# Tuning a nanobody against a bacterial Tudor domain protein

The target is the hypervirulence associated protein TUDOR domain-containing protein from Aureimonas altamirensis, possibly just one domain of it.

Target sequence: MYRKGSKVTWTWGNGTAEGRVEEKFTEKVTRKIAGKSITRNADKDNPAYMVVQDDGAKALKSESELSKA

Starting nanobody: QVQLVESGGGSVQAGGSLRLSCAASGSVSSISFMGWFRQAPGKEREGVAALDVFLKLKYYADSVKGRFTVSLDNAKNTVYLQMNSLKPEDTALYYCAATRSEDIMDFRYGSGAYWGQGTQVTVSA

Predicted complex (target, then binder):
């Protein structure tokens, strides 16, 4: 659904975080981000994405957690 | 255990800017999120901005995106809210909050959070 460079959001109450897709995963993925291990159970129907904000902060998110910006 | 002290509130004309600060002290090493909430008269308290302390991910209410920026100085355990292009609708009591919960969704309502006493922001037309 999303390609590298796509602008996406994920929710926080009545607000969101925004970022751009950096990488897509279609299998279970674990990444160490700022010293924490974060896992998503990705597959071809619900892939996972590494998403980056303008200052370099990264999140690993499933497609189901994301919306188009 | 965690004390939050806000500063920087005040009165400003529409289009102006203010910078809020919130210094955290006490047992701060396991705080997961810090952020800003606001409550206008007759309205429910709402989230304004939040920052994941470890991942540095930033969250904003849709009404403030592009105008407000949240940031953190880890060395001082201080979170800031830079508020630009202020509107009368931004008039509210602004609260700093912090939580040890690792789920941002717990933080959106302030459940289990530590709270400051609030700082008033008033924006005149």
């Amino acid at each position: 659904m999303y390609r590298k460079g796509s602008k996406v959001t994920w929710t926080w109450g009545n607000g969101t975080a925004e970022g751009r897709v950096e990488e897509k995963f279609t299998e279970k993925v674990t990444r160490k981000i700022a010293g924490k291990s974060i896992t998503r159970n990705a597959d071809k129907d619900n892939p996972a994405y590494m998403v980056v904000q303008d200052d370099g902060a990264k999140a690993l998110k499933s497609e189901s957690e994301l919306s188009k910006a | 255990q965690v004390q939050l002290v806000e500063s920087g509130g005040g009165s400003v004309q529409a289009g102006g800017s203010l910078r809020l600060s919130c210094a955290a002290s006490g047992s701060v090493s396991s705080i997961s999120f810090m952020g800003w909430f606001r409550q206008a008269p007759g309205k429910e308290r709402e989230g304004v901005a939040a920052l994941d302390v470890f991942l540095k991910l930033k969250y904003y209410a849709d009404s403030v995106k592009g105008r407000f920026t949240v940031s953190l100085d880890n060395a001082k355990n201080t979170v800031y809210l830079q508020m630009n292009s202020l509107k009368p609708e931004d008039t509210a009591l602004y609260y700093c909050a912090a939580t040890r919960s690792e789920d941002i969704m717990d933080f959106r309502y302030g459940s289990g959070a530590y709270w400051g006493q609030g700082t008033q922001v008033t924006v005149s037309a």

The target site includes strand residues W10 to W12 and G15 to E18, with the G13–N14 loop between them, plus patches around I33 to I38 and Q53 to A59. Numbering is sequential along each chain, with no antibody scheme. Every structure and binding effect here is computed, not measured.

## Y59->E

The first mutant changes Y59 in the binder's CDR2. Its contacts are unknown, since the starting design has no reliable pose. Predicted affinity decreases. The mutant cannot be placed confidently either, so contacts offer no explanation.

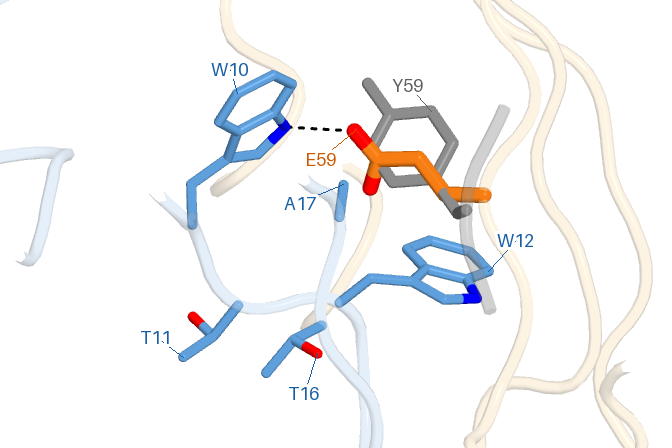
Y59->E near target W10, W12 and T16, with the old side chain gray, the new one orange and target residues blue. In every panel, a dashed line is a polar contact in that particular model; the description keeps to bonds found in a majority of the models.

## V28->T

This mutation adds a hydroxyl at CDR1 position 28, whose contacts are also unknown. Predicted binding is essentially unchanged and the pose remains uncertain, so valine stays.

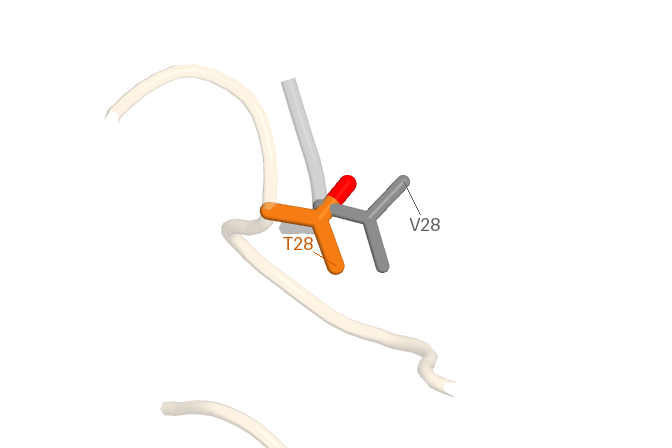
V28->T, with no target residue close enough to draw.

## R108->Y

In CDR3, R108, still without defined contacts, becomes tyrosine. This is predicted to strengthen binding, and the mutation is kept. A credible pose emerges, with Y108 lying against target W12, G13 and N14 and hydrogen bonding to N14, including its backbone. A flat ring probably covers this loop better than a flexible, charged arginine.

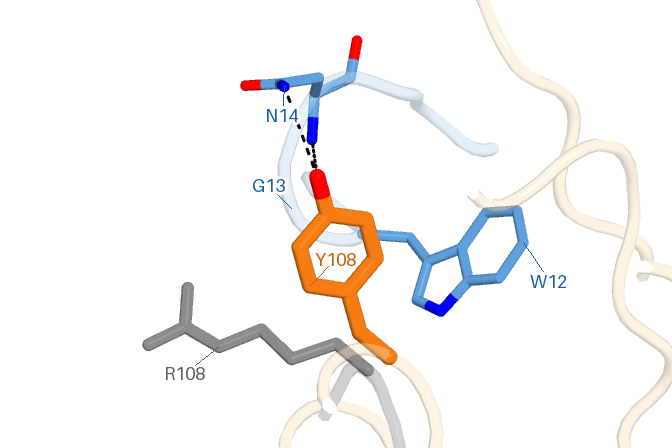
R108->Y beside target W12, G13 and N14.

## L57->M

The binder's L57, in CDR2, nestles against target W10, Q53, A57 and A59. Methionine here is predicted to destabilize the complex severely. The pose becomes uncertain, suggesting that this patch needs leucine's branched shape as well as its hydrophobicity.

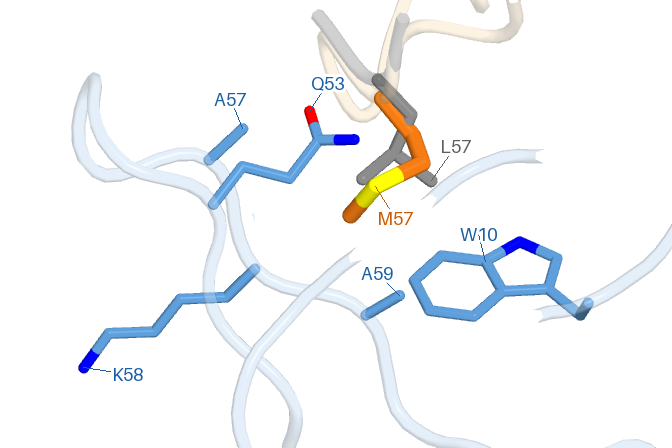
L57->M among target W10, Q53, A57, K58 and A59.

## M105->E

M105 in CDR3 rests on target W12 and G13. With glutamate, the predicted effect is positive, giving a new best design so far. E105 still touches W12 and adds hydrogen bonds to target T11 and the G13 backbone, which likely explain the gain. Binder L55 and L57 also reach target I38 and K58, respectively, although Y108 loses its hydrogen bonds to N14.

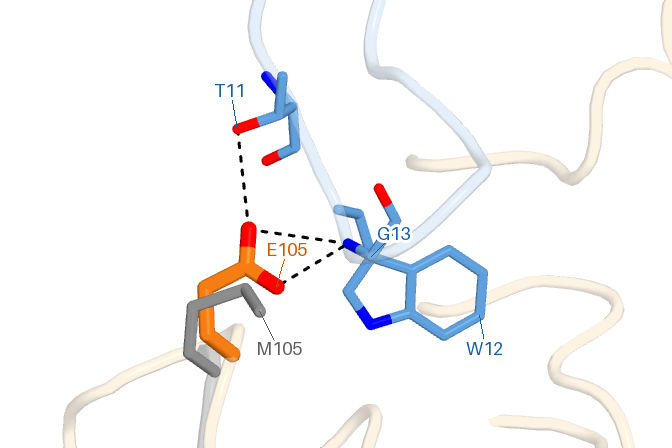
M105->E beside target T11, W12 and G13.

## Y108->E

The binder's Y108 now covers target W12 and G13. Replacing it with glutamate sharply decreases predicted affinity. E108 reaches only G13, and binder E105 loses its hold on W12 and G13. Framework F37 gains contact with target W12, but that apparently cannot make up for the missing ring.

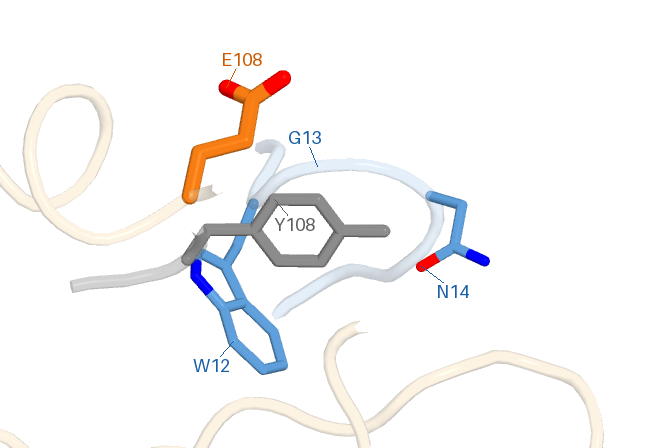
Y108->E beside target W12, G13 and N14.

## F54->I

In CDR2, F54 leans on target K36. Isoleucine is predicted to stabilize the complex and is carried forward. I54 only grazes target A34, while its neighbor L55 picks up K36. The smaller side chain may let CDR2 settle more comfortably.

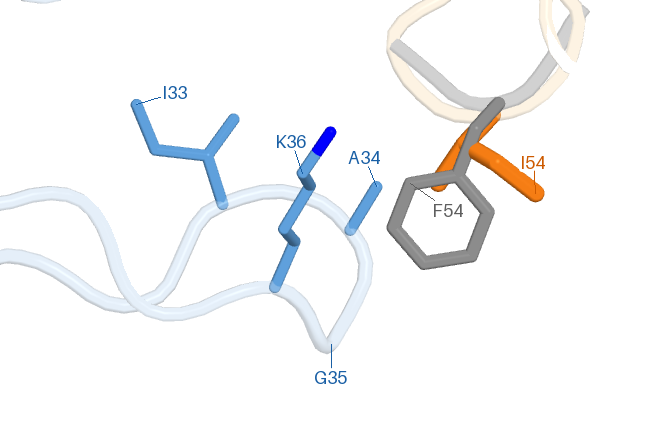
F54->I near target I33, A34, G35 and K36.

## A50->P

The binder's A50, in CDR2, touches target W12. The predicted effect of proline is strongly negative. P50 keeps that contact and binder I104 gains a backbone hydrogen bond to W12, but E105 loses both T11 and W12. Proline's rigid backbone may distort the surface that receives the tryptophan.

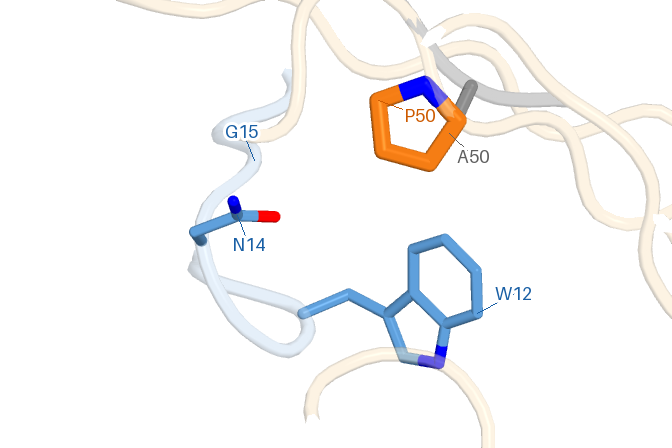
A50->P near target W12, N14 and G15.

## G112->I

G112 in CDR3 makes no lasting contact with the target. Predicted affinity increases with isoleucine, and this mutant becomes the best design so far. I112 makes no steady contact either, but binder F107 now packs against target W12 and hydrogen bonds to it through the backbone, while framework K65 forms a salt bridge with target E18. Replacing a flexible glycine may help hold CDR3 in a useful shape.

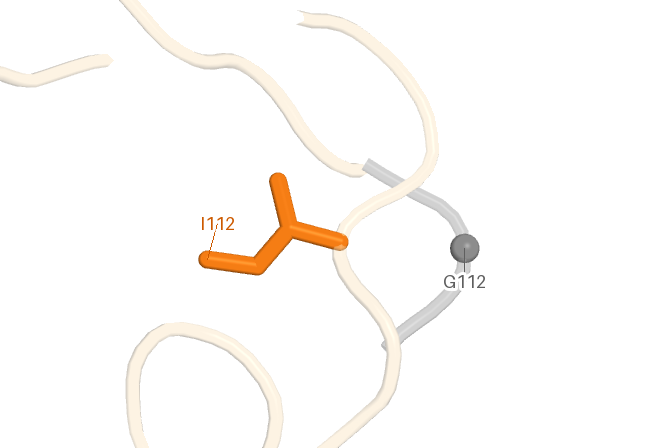
G112->I, with no target residue within drawing range.

## Y59->L

In the best design so far, Y59 hydrogen bonds to target W10 and packs against W10, W12, T16 and A17. Leucine is predicted to weaken binding greatly, and no dependable pose remains. Hydrophobicity alone seems a poor substitute for a broad ring with a hydroxyl.

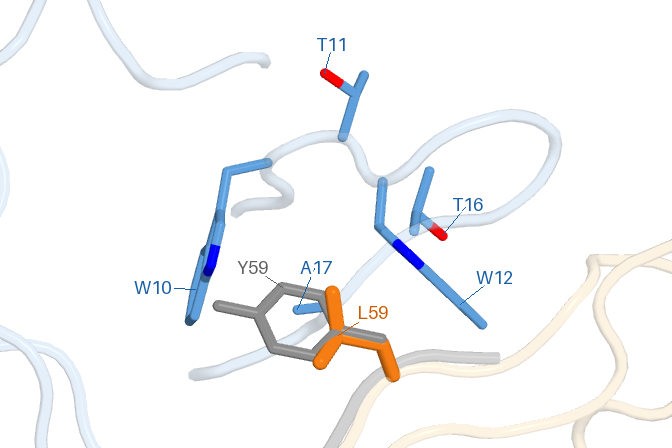
Y59->L among target W10, W12, T16 and A17.

## Y59->T

Threonine offers a hydroxyl on a shorter side chain at the same spot, where Y59 spans target W10, W12, T16 and A17. Predicted affinity decreases steeply, and the pose is again uncertain. Together, the substitutions here suggest that the position needs tyrosine's ring and reach.

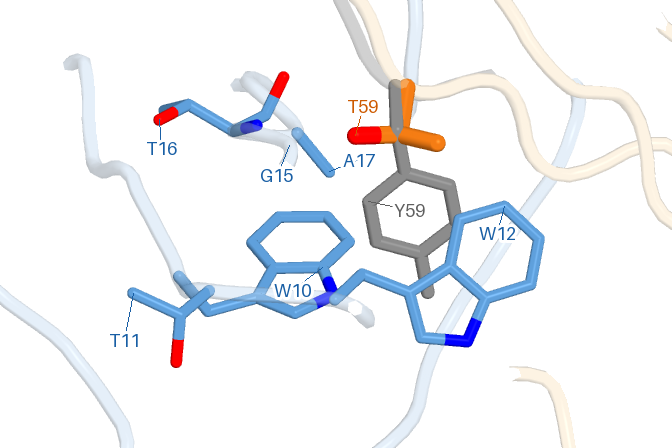
Y59->T near target W10, W12, T16 and A17.

## I104->W

I104 in CDR3 sits against target W12. Tryptophan is predicted to destabilize the complex substantially. W104 finds no steady partner, binder F37 and E105 lose W12, and the E105 bond to target T11 disappears. The large ring probably cannot fit among the residues surrounding W12.

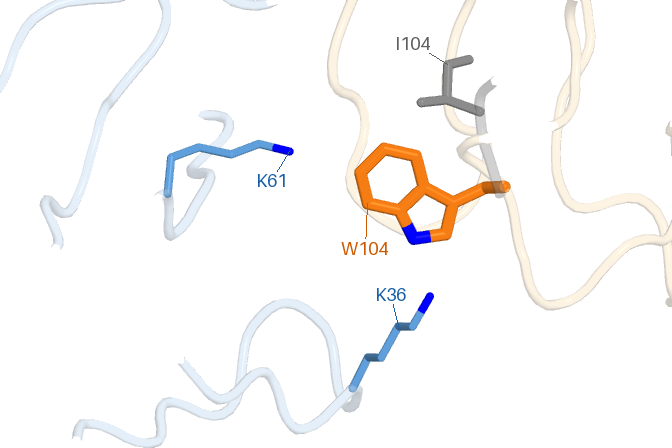
I104->W near target K36 and K61, with the old binder laid onto the new pose.

## E105->F

The binder's E105 touches target W12 and hydrogen bonds to T11 and G13. For phenylalanine, the predicted effect is negative and large. F105 makes no lasting contact, and binder F37 and F107 let go of W12. Like the original methionine, phenylalanine lacks glutamate's hydrogen bonding oxygens, and its bulk may also intrude.

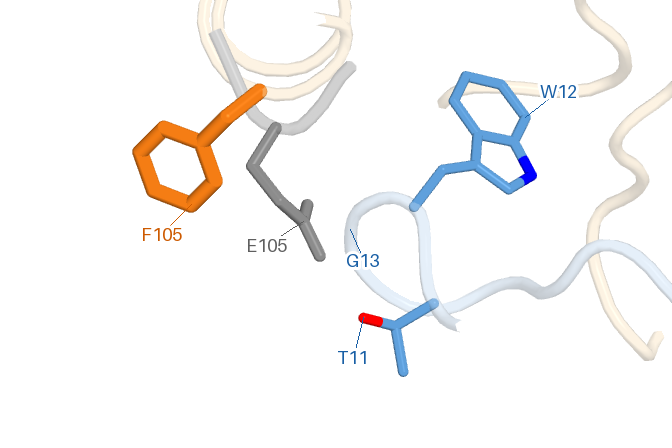
E105->F beside target T11, W12 and G13.

## Y108->W

This mutant enlarges the binder ring that covers target W12 and G13. The change is predicted to weaken binding drastically, leaving no trustworthy pose. Tyrosine outperforms arginine, glutamate and tryptophan here, so ring size and shape probably matter alongside aromatic character.

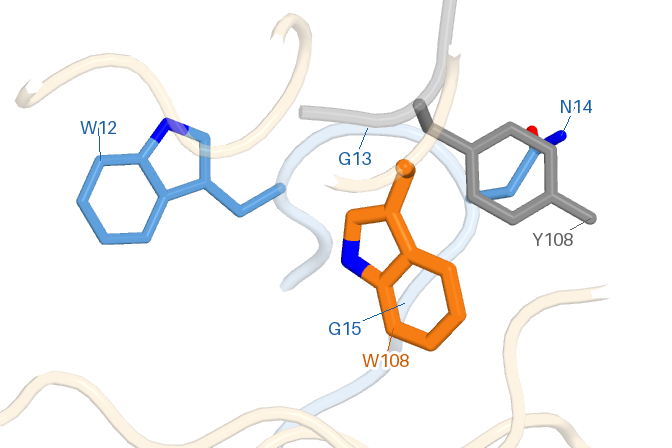
Y108->W near target W12, G13, N14 and G15.

## Y109->T

Next along CDR3, Y109 lies against target G13. Threonine brings a large decrease in predicted affinity. T109 has no steady contact and binder F107 loses W12, although Y108 regains a hydrogen bond to target N14. The ring likely both covers the glycine and supports the neighboring CDR3 residues.

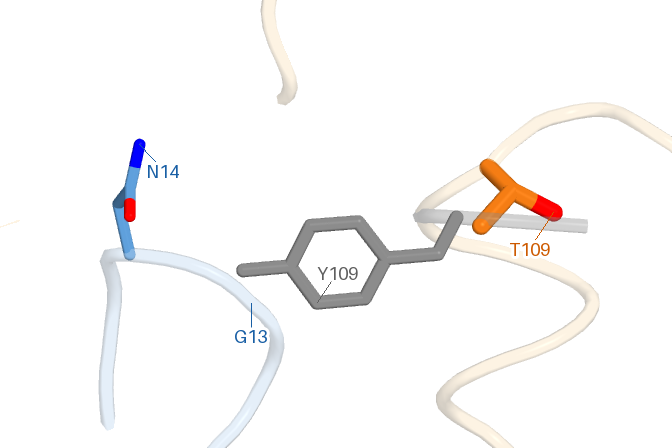
Y109->T beside target G13 and N14.

## A50->P with I112 present

Binder A50 still touches target W12, and proline is now tested in the design carrying I112. Once more it is predicted to destabilize the complex severely. P50 retains W12 and binder Y108 reaches N14, but F37 loses W12, K65 loses E18 and E105 loses T11. That last loss occurs in both backgrounds, consistent with proline disturbing the wider interface.

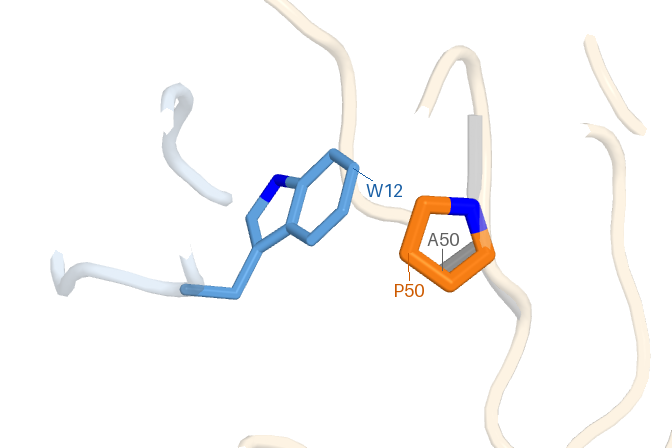
A50->P beside target W12.

## The resulting design

The best design overall carries F54->I + M105->E + R108->Y + G112->I. It has a confidently modelled interface and is predicted to bind far more strongly than the start.

Final sequence: QVQLVESGGGSVQAGGSLRLSCAASGSVSSISFMGWFRQAPGKEREGVAALDVILKLKYYADSVKGRFTVSLDNAKNTVYLQMNSLKPEDTALYYCAATRSEDIEDFYYGSIAYWGQGTQVTVSA

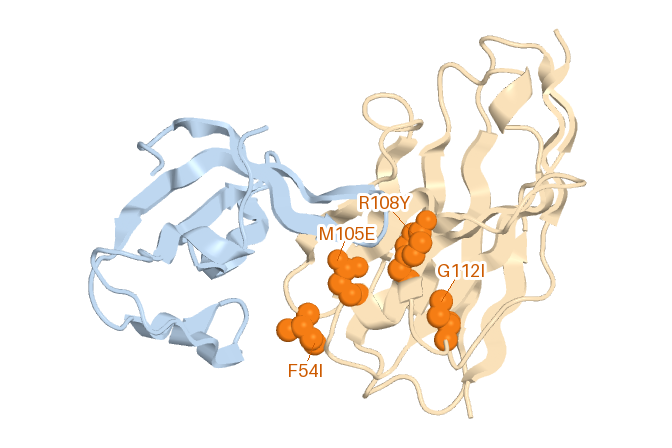
The whole final complex, with the target pale blue, the binder pale orange and side chains that differ from the start as orange spheres.

## What this target wants

The predictions favor a snug enclosure for target W12, built from binder F37, A50, Y59, I104, E105, F107 and Y108. They prefer tyrosine at 59 to bridge toward target W10, tyrosines at 108 and 109 to cover G13, and glutamate at 105 to hydrogen bond with T11 and the G13 backbone.

CDR2 supplies branched hydrophobic side chains. In the final model, I54 and L55 meet target K36, L55 also touches I33 and I38, and L57 fills the patch around W10 and A59. Salt bridges join binder K58, K65 and E102 to target D55, E18 and K36, respectively, though none was tested by mutating it. Away from the contacts, isoleucine is favored over glycine at 112.

The predictions argue against proline at binder position 50, methionine at 57, bulky rings at 104 or 105, and tryptophan at 108. They also disfavor trading the tyrosines at 59, 108 or 109 for smaller or acidic side chains.